# Shaping a nanobody against peptidylglycine monooxygenase

How does a binder hold a surface where acidic side chains, exposed backbone and nonpolar residues lie close together? Polar groups need new partners when they give up water, while nonpolar groups need a close fit. This site on peptidylglycine monooxygenase from Rhabditida, built from strands and an adjoining loop, poses both problems.

The target sequence is: MFFPTIFLLSLSITYPCLAWFHFGHEDPQQKQQFLPEGVQSTDLRMPSVRIEKNDTYLCTAFPLDADEEHYIVSFEPLANQHQIHHMLLFGCEMPGSDEPAWDCGEMSSSNAGYSRSPVCASQPDIIYAWARGAPKLNLPKGVGFRVGGEANSQFLVLQVHYMHQMKGEDNSGVRLLHTEEPQPRMAGTLLLATDGRMAPKKTV

The starting nanobody is: EVKLVESGGGLVQPGGSLRLSCAASGSLSRYEIVGWYRQTPGKQRDLVADIDAYGSTNYGDSVKGRFTISRDNTKNTVYLQMNSLKPEDTAVYYCYGRPYVSNNYWGQGTQVTVSS

The two are predicted to dock like this:
């Protein structure tokens, strides 16, 4: 008559992780931005524009700091999904206009209330493209898009393509996460699709 | 070459008013956000008020209804109007700014003392 031997494992286990669970009870809607150390956020938005014509392309420019080099690591669309077909973010040496917003469409007729000008005064560099329904874009770890400082682009220009006229004003744009910490790999216009992941998932 | 310079601090009686000014180098159009923090000895800086490029404002709970932030783009200056001052408002007041795609910048601070 043999009973199985019971191993008594008397281990004093301290679990400091239990206190960690209590720290996670913040309201998700009130969690604005928890950013990793050294990472900052910038919102690039249209300056309260009015859309009085279908198929409108508007641009606005943001000056970069020639003394500060930053690396963009994330792009988040801040867009009205019903009104906006796509957004493009360009690097320019000089913007095509000094107006707060301008019509930067190539094929559209003139838009009342906005002067027509190109995106850039010279060769534009495409930094980011978003199409309706796409989620935010996080670049791979160790990859950043270099802007400011000694970069050729001294301005960012946001282009928003509005499908339909709308009542009221719009402030759609792009949220950037960026760091001054140099990244081992630099993204470029042609390399963004090969070095970065685009999230192809559309809105359900 | 971001530079922020505060002025207008000083000694004031409870219930009095002060207006702080922050002169920014270059154009205010460079800043996504500009505003004011304050600090008492041994404590962290607390948000007093900020204002974005579109005029949207945010206030700390303890100053809401008493303080007003504004910006004057023609003078490249941000103002903090402080009314109904209390001894608890005694602090060093710092101007801060965030240019687009940049680090935050801080002024040197200006002392505000509300004597009881």

All structures and effects on binding here are computed, not measured, and reflect how a structure prediction model judges the interface. Residues are numbered sequentially along each chain, without an antibody numbering scheme. Every substitution is in the nanobody, whose binding loops are CDR1, CDR2 and CDR3. Each variant is compared with the current lead, the best design up to that point.

## CDR3 and the target's acidic loop

What does N103R do in CDR3? Predicted affinity increases, and the variant becomes the current lead. The original asparagine hydrogen-bonds to target Gln40 and Glu180. Arginine keeps a backbone hydrogen bond to target Glu68, lies against Glu68 and Glu180, and forms salt bridges with them. Binder Ser102 also gains a backbone hydrogen bond to target Gln40. A positive side chain suits these acids, although that does not establish charge as the cause.

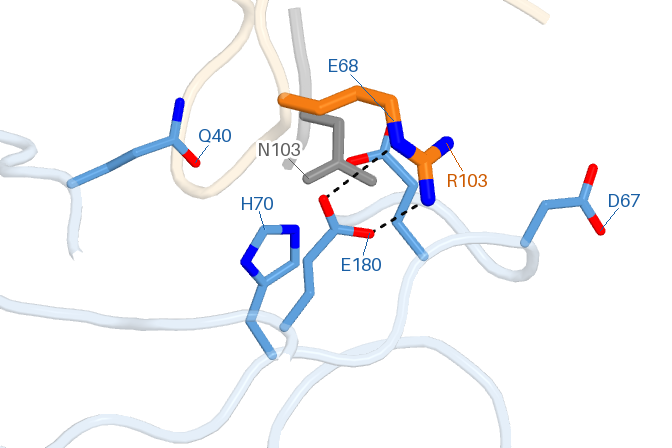
N103R is shown with target Gln40, Glu68 and Glu180, with the old side chain gray, the new one orange and target residues blue. Dashes in these pictures mark polar contacts in a single prediction; the text goes by what most predictions agree on, which may be fewer bonds.

How does S102D, next door in CDR3, fare? It is predicted to impair binding severely and is dropped. Serine hydrogen-bonds to target Glu68 and, through its backbone, to Gln40, whereas the aspartate variant cannot be placed reliably. Repulsion from Glu68 is plausible, as is a poor fit for the larger group.

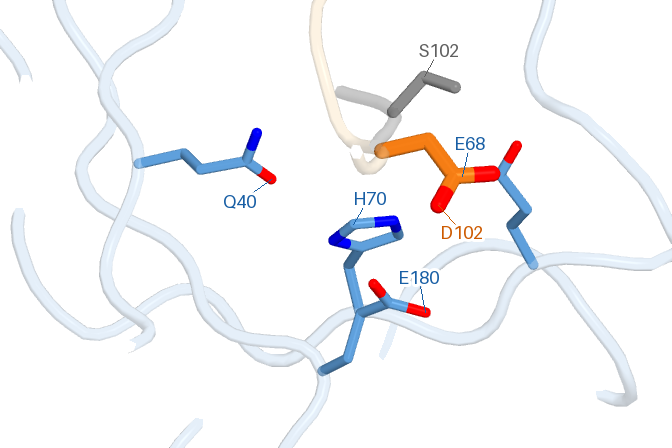
S102D is laid onto the earlier design's pose, near target Gln40, Glu68 and His70.

What happens with Y96L/S102L, both in CDR3? The modelled interaction gets much weaker, so the current lead stays. Binder Tyr96 has no consistent target contact, while leucine at 102 removes the hydroxyl that bonds to target Glu68. No dependable binding arrangement emerges, and either substitution could be responsible.

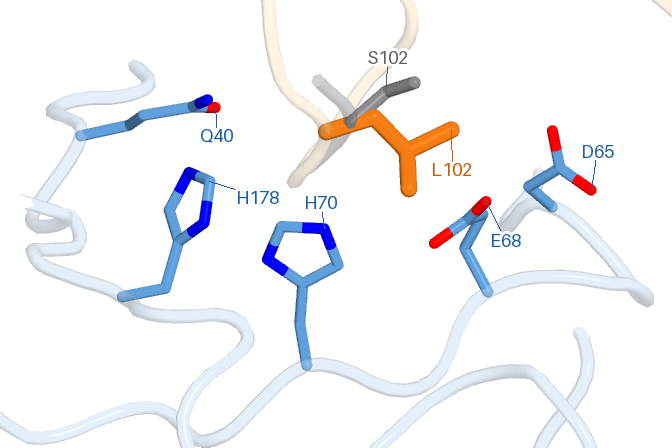
S102L is shown with target Gln40, Asp65, Glu68 and His70.

What comes of V34M/R103S, in CDR1 and CDR3? Predicted affinity is about the same, and the pair is not adopted. Neither residue at binder position 34 engages the target steadily. Serine at 103 replaces the salt bridges to target Glu68 and Glu180 with hydrogen bonds, and binder Val101 trades contact with target His70 for Val147. Neutral hydrogen bonding may be enough at 103, though the accompanying substitution could mask a difference.

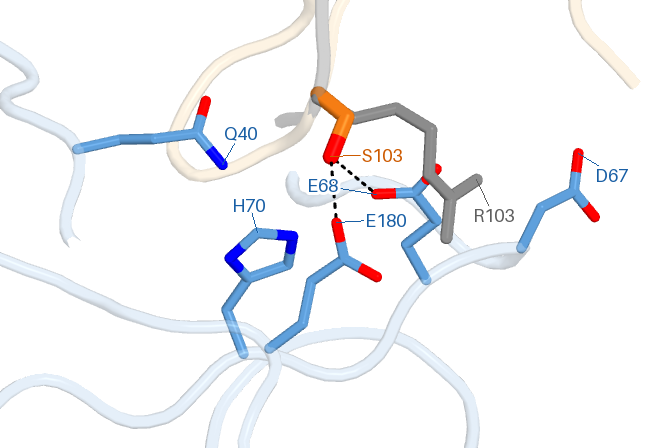
R103S is shown with target Glu68, His70 and Glu180.

And S56I/R103S, which pairs that serine with a CDR2 substitution? The modelled interaction is essentially unchanged, and the current lead stands. Binder Ser56 only grazes target His25, and isoleucine finds no lasting partner. Serine at 103 again hydrogen-bonds to target Glu68 and Glu180. Binder Ser102 and Tyr105 gain hydrogen bonds to target Asp65, which may offset contacts lost with target Gln40 and His70.

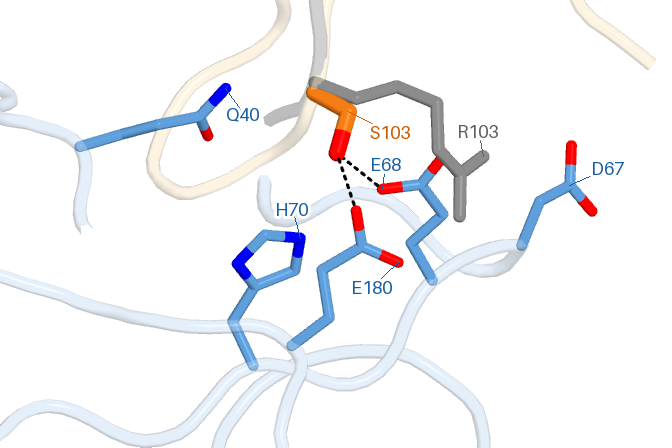
R103S appears beside target Gln40, Glu68 and Glu180.

What does a positive charge do in S102K? It is predicted to destabilize the complex greatly, so serine stays. Lysine keeps the backbone bond to target Gln40 and replaces serine's hydrogen bond to Glu68 with salt bridges to target Asp65 and Glu68, while binder Tyr105 stops resting against Glu68. These mostly attractive contacts do not explain so large a loss. Taken with aspartate, the result suggests that small size matters more than charge at 102.

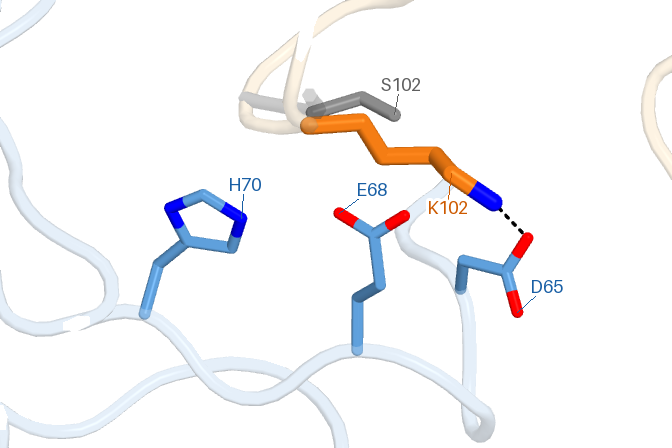
S102K is shown with target Asp65, Glu68 and His70.

## CDR1 and the target's strand

How does E32Y/V34M, within CDR1, affect the complex? It is predicted to improve binding, and both substitutions enter the current lead. Binder Glu32 touches target Thr42 and hydrogen-bonds to the backbone of Asp43, but brings its negative charge close to that aspartate. Tyrosine keeps the bond and lies against both residues without the repulsion. Binder Met34 makes no steady contact.

Nearby, binder Tyr54 gains contact with target Asp43, and binder Arg98 with target Gln40 and Thr42, while binder Val101 and Ser102 give up hydrogen bonds. Tyrosine looks the likelier contributor, but this variant cannot separate the pair.

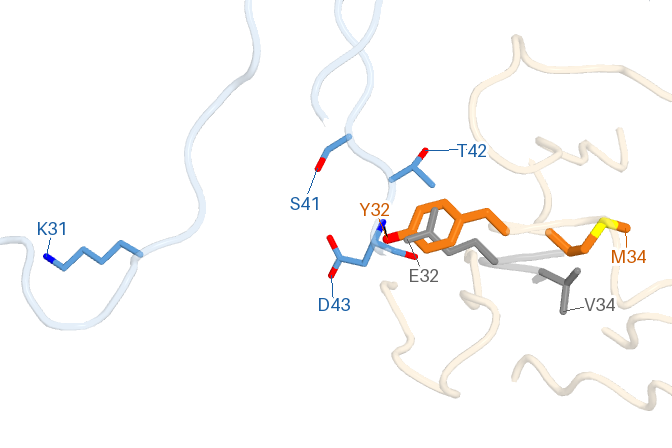
E32Y/V34M is shown with target Lys31, Ser41, Thr42 and Asp43.

What follows from Y32G? Predicted affinity decreases sharply, and tyrosine is retained. Glycine has no side chain to reach target Thr42 or Asp43, and the nanobody shifts position. Binder Tyr54 no longer leans on target Asp43, and binder Arg98 loses its hydrogen bond to target His178. The ring at 32 may therefore help seat the other loops.

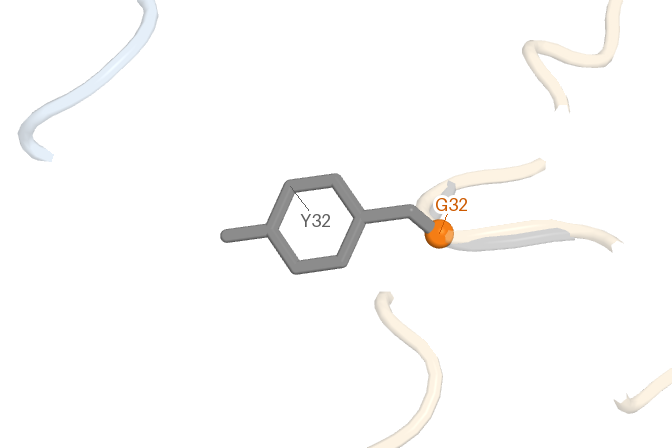
Y32G is shown with the old binder laid onto the new pose.

## The nonpolar patch and its neighboring strand

What is the effect of V101H in CDR3? The modelled interaction gets far weaker, and the variant is set aside. Valine nestles among target Thr42, Leu64 and His178. With histidine the model finds no trustworthy placement, perhaps because a larger, polar ring cannot use the space that suits a compact hydrocarbon.

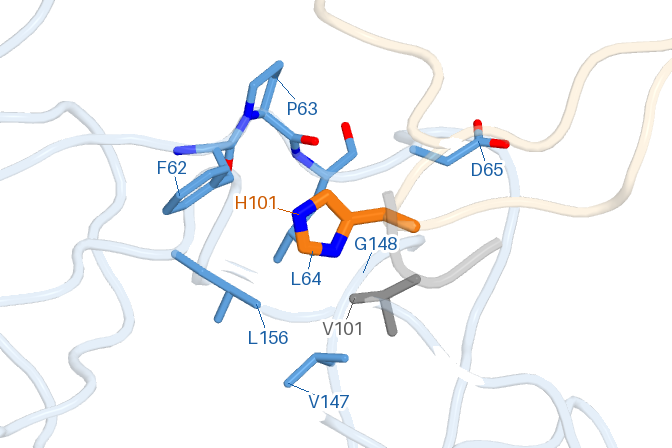
V101H is laid onto the earlier design's pose, near target Phe62, Leu64 and Val147.

How does the CDR3 pair Y100F/S102R compare? It is predicted to impair binding heavily and is not kept. In the current lead, binder Tyr100 sits against target Thr42, Leu44 and Phe62, and binder Ser102 now hydrogen-bonds to target Asp65. The variant's binding geometry is too uncertain to read. Arginine fits the pattern of poorly tolerated larger residues at 102, but loss of the tyrosine hydroxyl could also contribute.

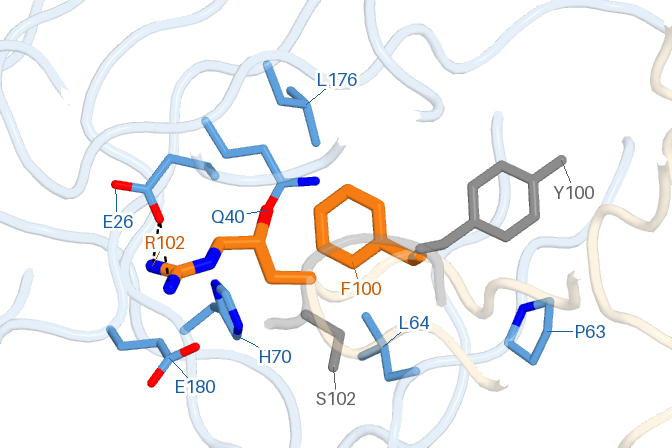
Y100F/S102R is shown with target Gln40, Pro63, Leu64 and His70.

What if Y32E restores the original CDR1 glutamate while Met34 remains? Predicted affinity decreases, so tyrosine stays. Glutamate preserves the contacts with target Thr42 and Asp43 and adds a salt bridge to target Lys31, but again puts like charges together at Asp43. Despite new contacts elsewhere, binder Tyr54 loses its hold on that aspartate. This reversal isolates a benefit from Tyr32, probably because it covers the strand without bringing a negative charge.

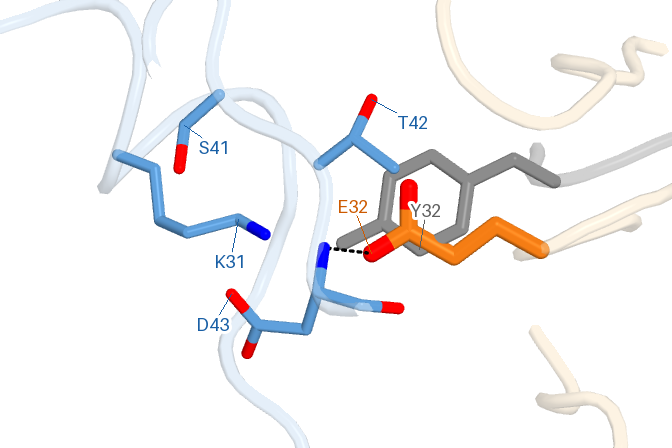
Y32E is shown with target Lys31, Thr42 and Asp43.

Where does V101N take the design? It is predicted to destabilize the complex severely, and valine is kept. Valine's fit against target Thr42, Leu64 and His178 gives way to a complex with no well-defined arrangement. Asparagine is much closer to valine in size than histidine is, so polarity or the loss of valine's branched shape is a likelier shared cause than bulk.

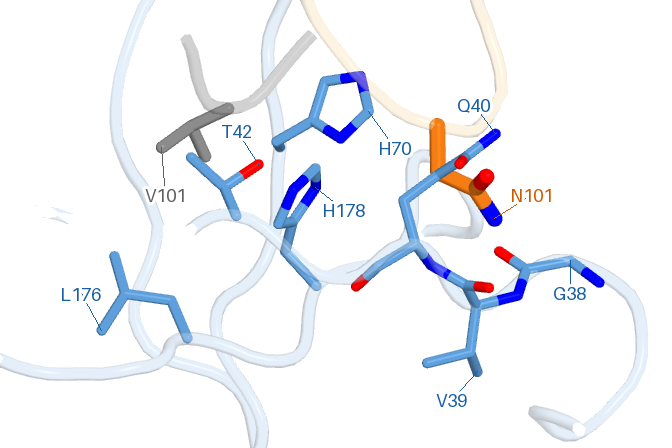
V101N is laid onto the earlier design's pose, near target Thr42, His70 and His178.

## Contacts across the target's loop and strand

What does exchanging isomers with L28I do in CDR1? The modelled interaction gets stronger, making this variant the current lead. Leucine has no regular contact with the target, whereas isoleucine rests against target Asp65. Binder Arg30 also gains a hydrogen bond to the backbone of target Ala61. Isoleucine branches closer to the main chain, which may settle CDR1 into a better-fitting shape.

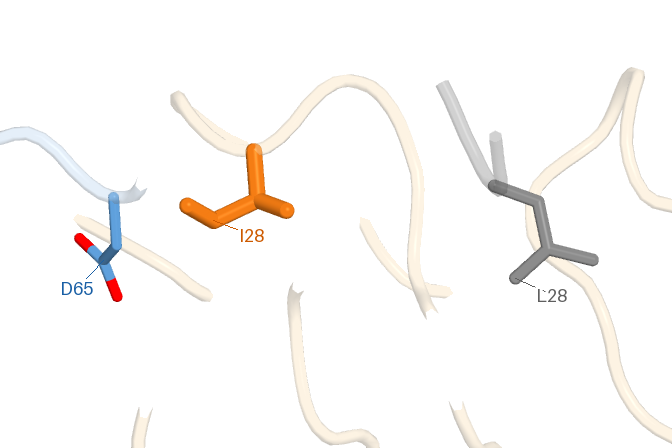
L28I is shown beside target Asp65, with the old binder laid onto the new pose.

What results from Y54G/R98E, spanning CDR2 and CDR3? Predicted affinity decreases steeply, and neither substitution is carried forward. Binder Tyr54 lies along target Asp43 and Arg45 and hydrogen-bonds to their backbone. Binder Arg98 touches target Gln40 and bonds to Thr42, His178 and the backbone of Ser41. In the variant the nanobody moves, glycine makes no steady contact, and glutamate only brushes target Gln40, Ser41 and Thr42. Both positions lose their grip on the strand, so their shares of the loss are unknown.

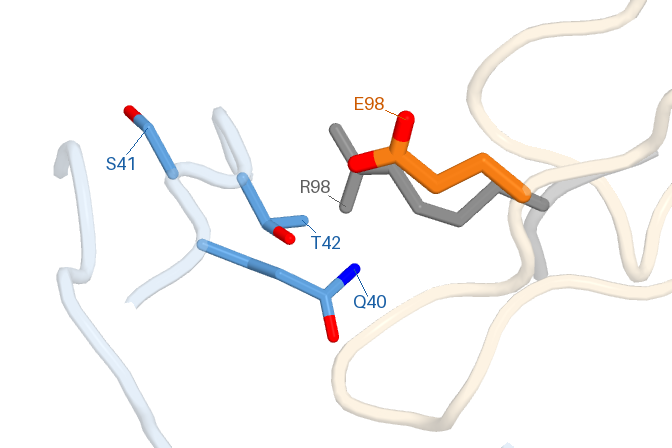
R98E is shown near target Gln40, Ser41 and Thr42, with the old binder laid onto the new pose.

How does a neutral amide fare in CDR1 with Y32N? It is predicted to impair binding greatly, leaving the current lead in place. Asparagine just skims target Thr42 and loses tyrosine's contacts with Asp43. Binder Tyr54 also parts from that aspartate, and binder Arg98 from target Gln40. Avoiding negative charge is evidently not enough. Reach seems important too, which would explain why the longer glutamate costs less than asparagine or glycine.

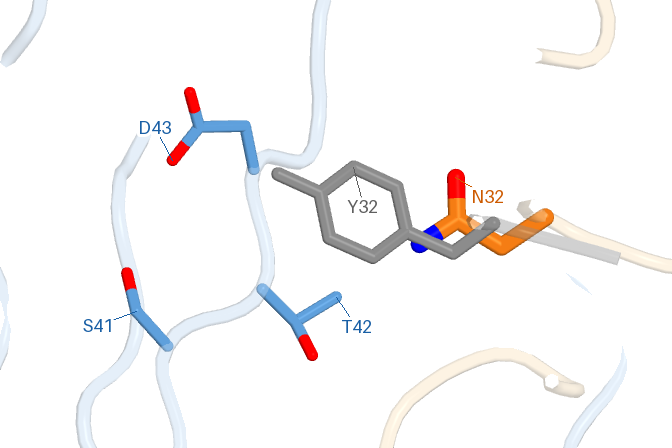
Y32N is shown with target Ser41, Thr42 and Asp43.

What does R103S do on its own? Predicted affinity holds about level, and the current lead keeps arginine. Its salt bridge to target Glu68 is replaced by serine's side-chain and backbone hydrogen bonds to target Glu68 and His70. Binder Ser102 also regains a bond to Glu68. As the paired variants suggested, position 103 appears to need well-placed polar contacts more than a positive charge.

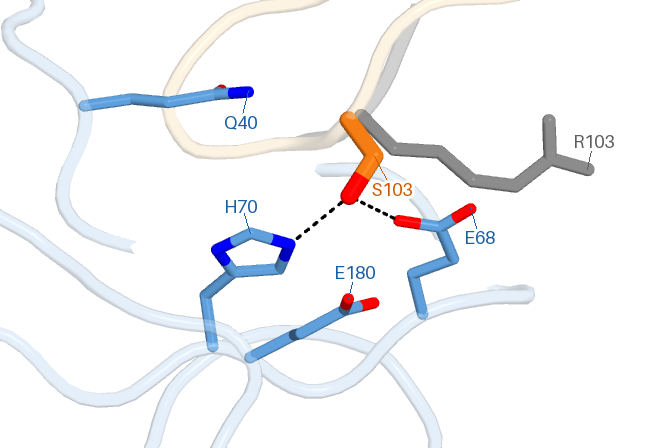
R103S is shown among target Gln40, Glu68, His70 and Glu180.

What changes with Y105T in CDR3? The modelled interaction gets much weaker, and the substitution is dropped. Tyrosine lies against target Asp65 and hydrogen-bonds to it, while the shorter threonine makes no persistent contact despite its hydroxyl. Binder Ile28 also loses target Asp65, and binder Arg30 loses target Ala61 and Pro63. New polar contacts from binder Ser102 and Arg103 do not compensate, suggesting that the ring helps hold this side of the interface together.

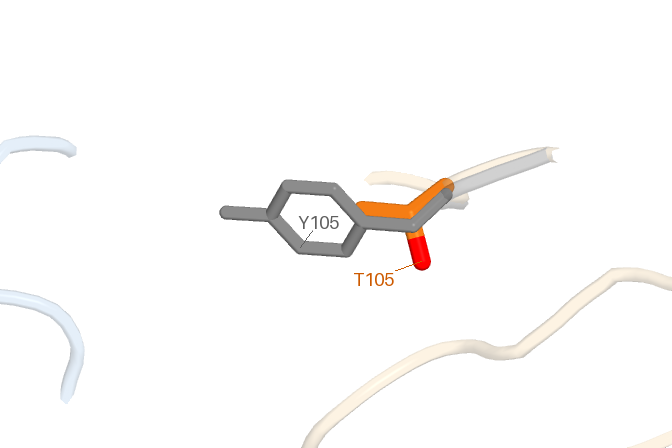
Y105T is shown with the old binder laid onto the new pose.

## The interface as a whole

The best design overall carries L28I/E32Y/V34M/N103R. Its predicted affinity is far higher than that of the starting nanobody, and its interface is modelled with confidence.

Its sequence is: EVKLVESGGGLVQPGGSLRLSCAASGSISRYYIMGWYRQTPGKQRDLVADIDAYGSTNYGDSVKGRFTISRDNTKNTVYLQMNSLKPEDTAVYYCYGRPYVSRNYWGQGTQVTVSS

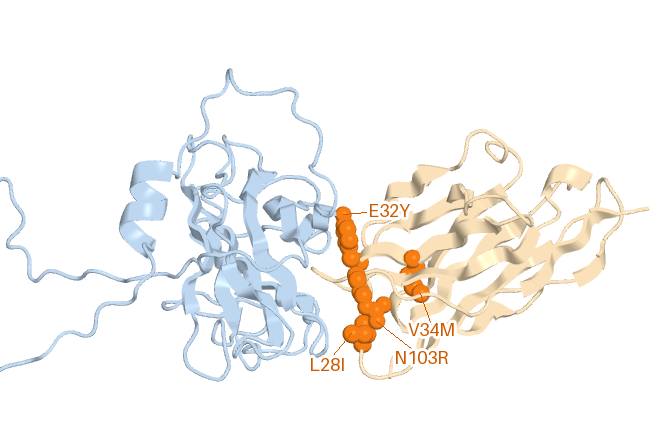
The whole final complex shows the target in pale blue and the binder in pale orange, with the L28I/E32Y/V34M/N103R side chains as orange spheres.

What does this target want from a binder? Along the target strand from Gln40 to Arg45, the predictions favor long side chains that both cover the surface and hydrogen-bond to its backbone, as binder Tyr32, Tyr54 and Arg98 do. The last two are tested only together. Around target Leu44, Phe62 and Leu64, binder Tyr100 supplies an aromatic ring, and compact, nonpolar Val101 is preferred over the polar replacements tried.

At target Asp65 and Glu68, the predictions favor branched isoleucine at binder position 28, small serine at 102 and a far-reaching tyrosine at 105. Arginine and serine serve about equally at 103, while binder Met34 has no demonstrated benefit of its own.

The predictions argue against short or acidic side chains at binder position 32, polar ones at 101, larger ones at 102, shortening 105 to threonine, and giving up Tyr54 and Arg98 together. Even beside this acidic loop, they favor a side chain that fits over one that merely adds a salt bridge.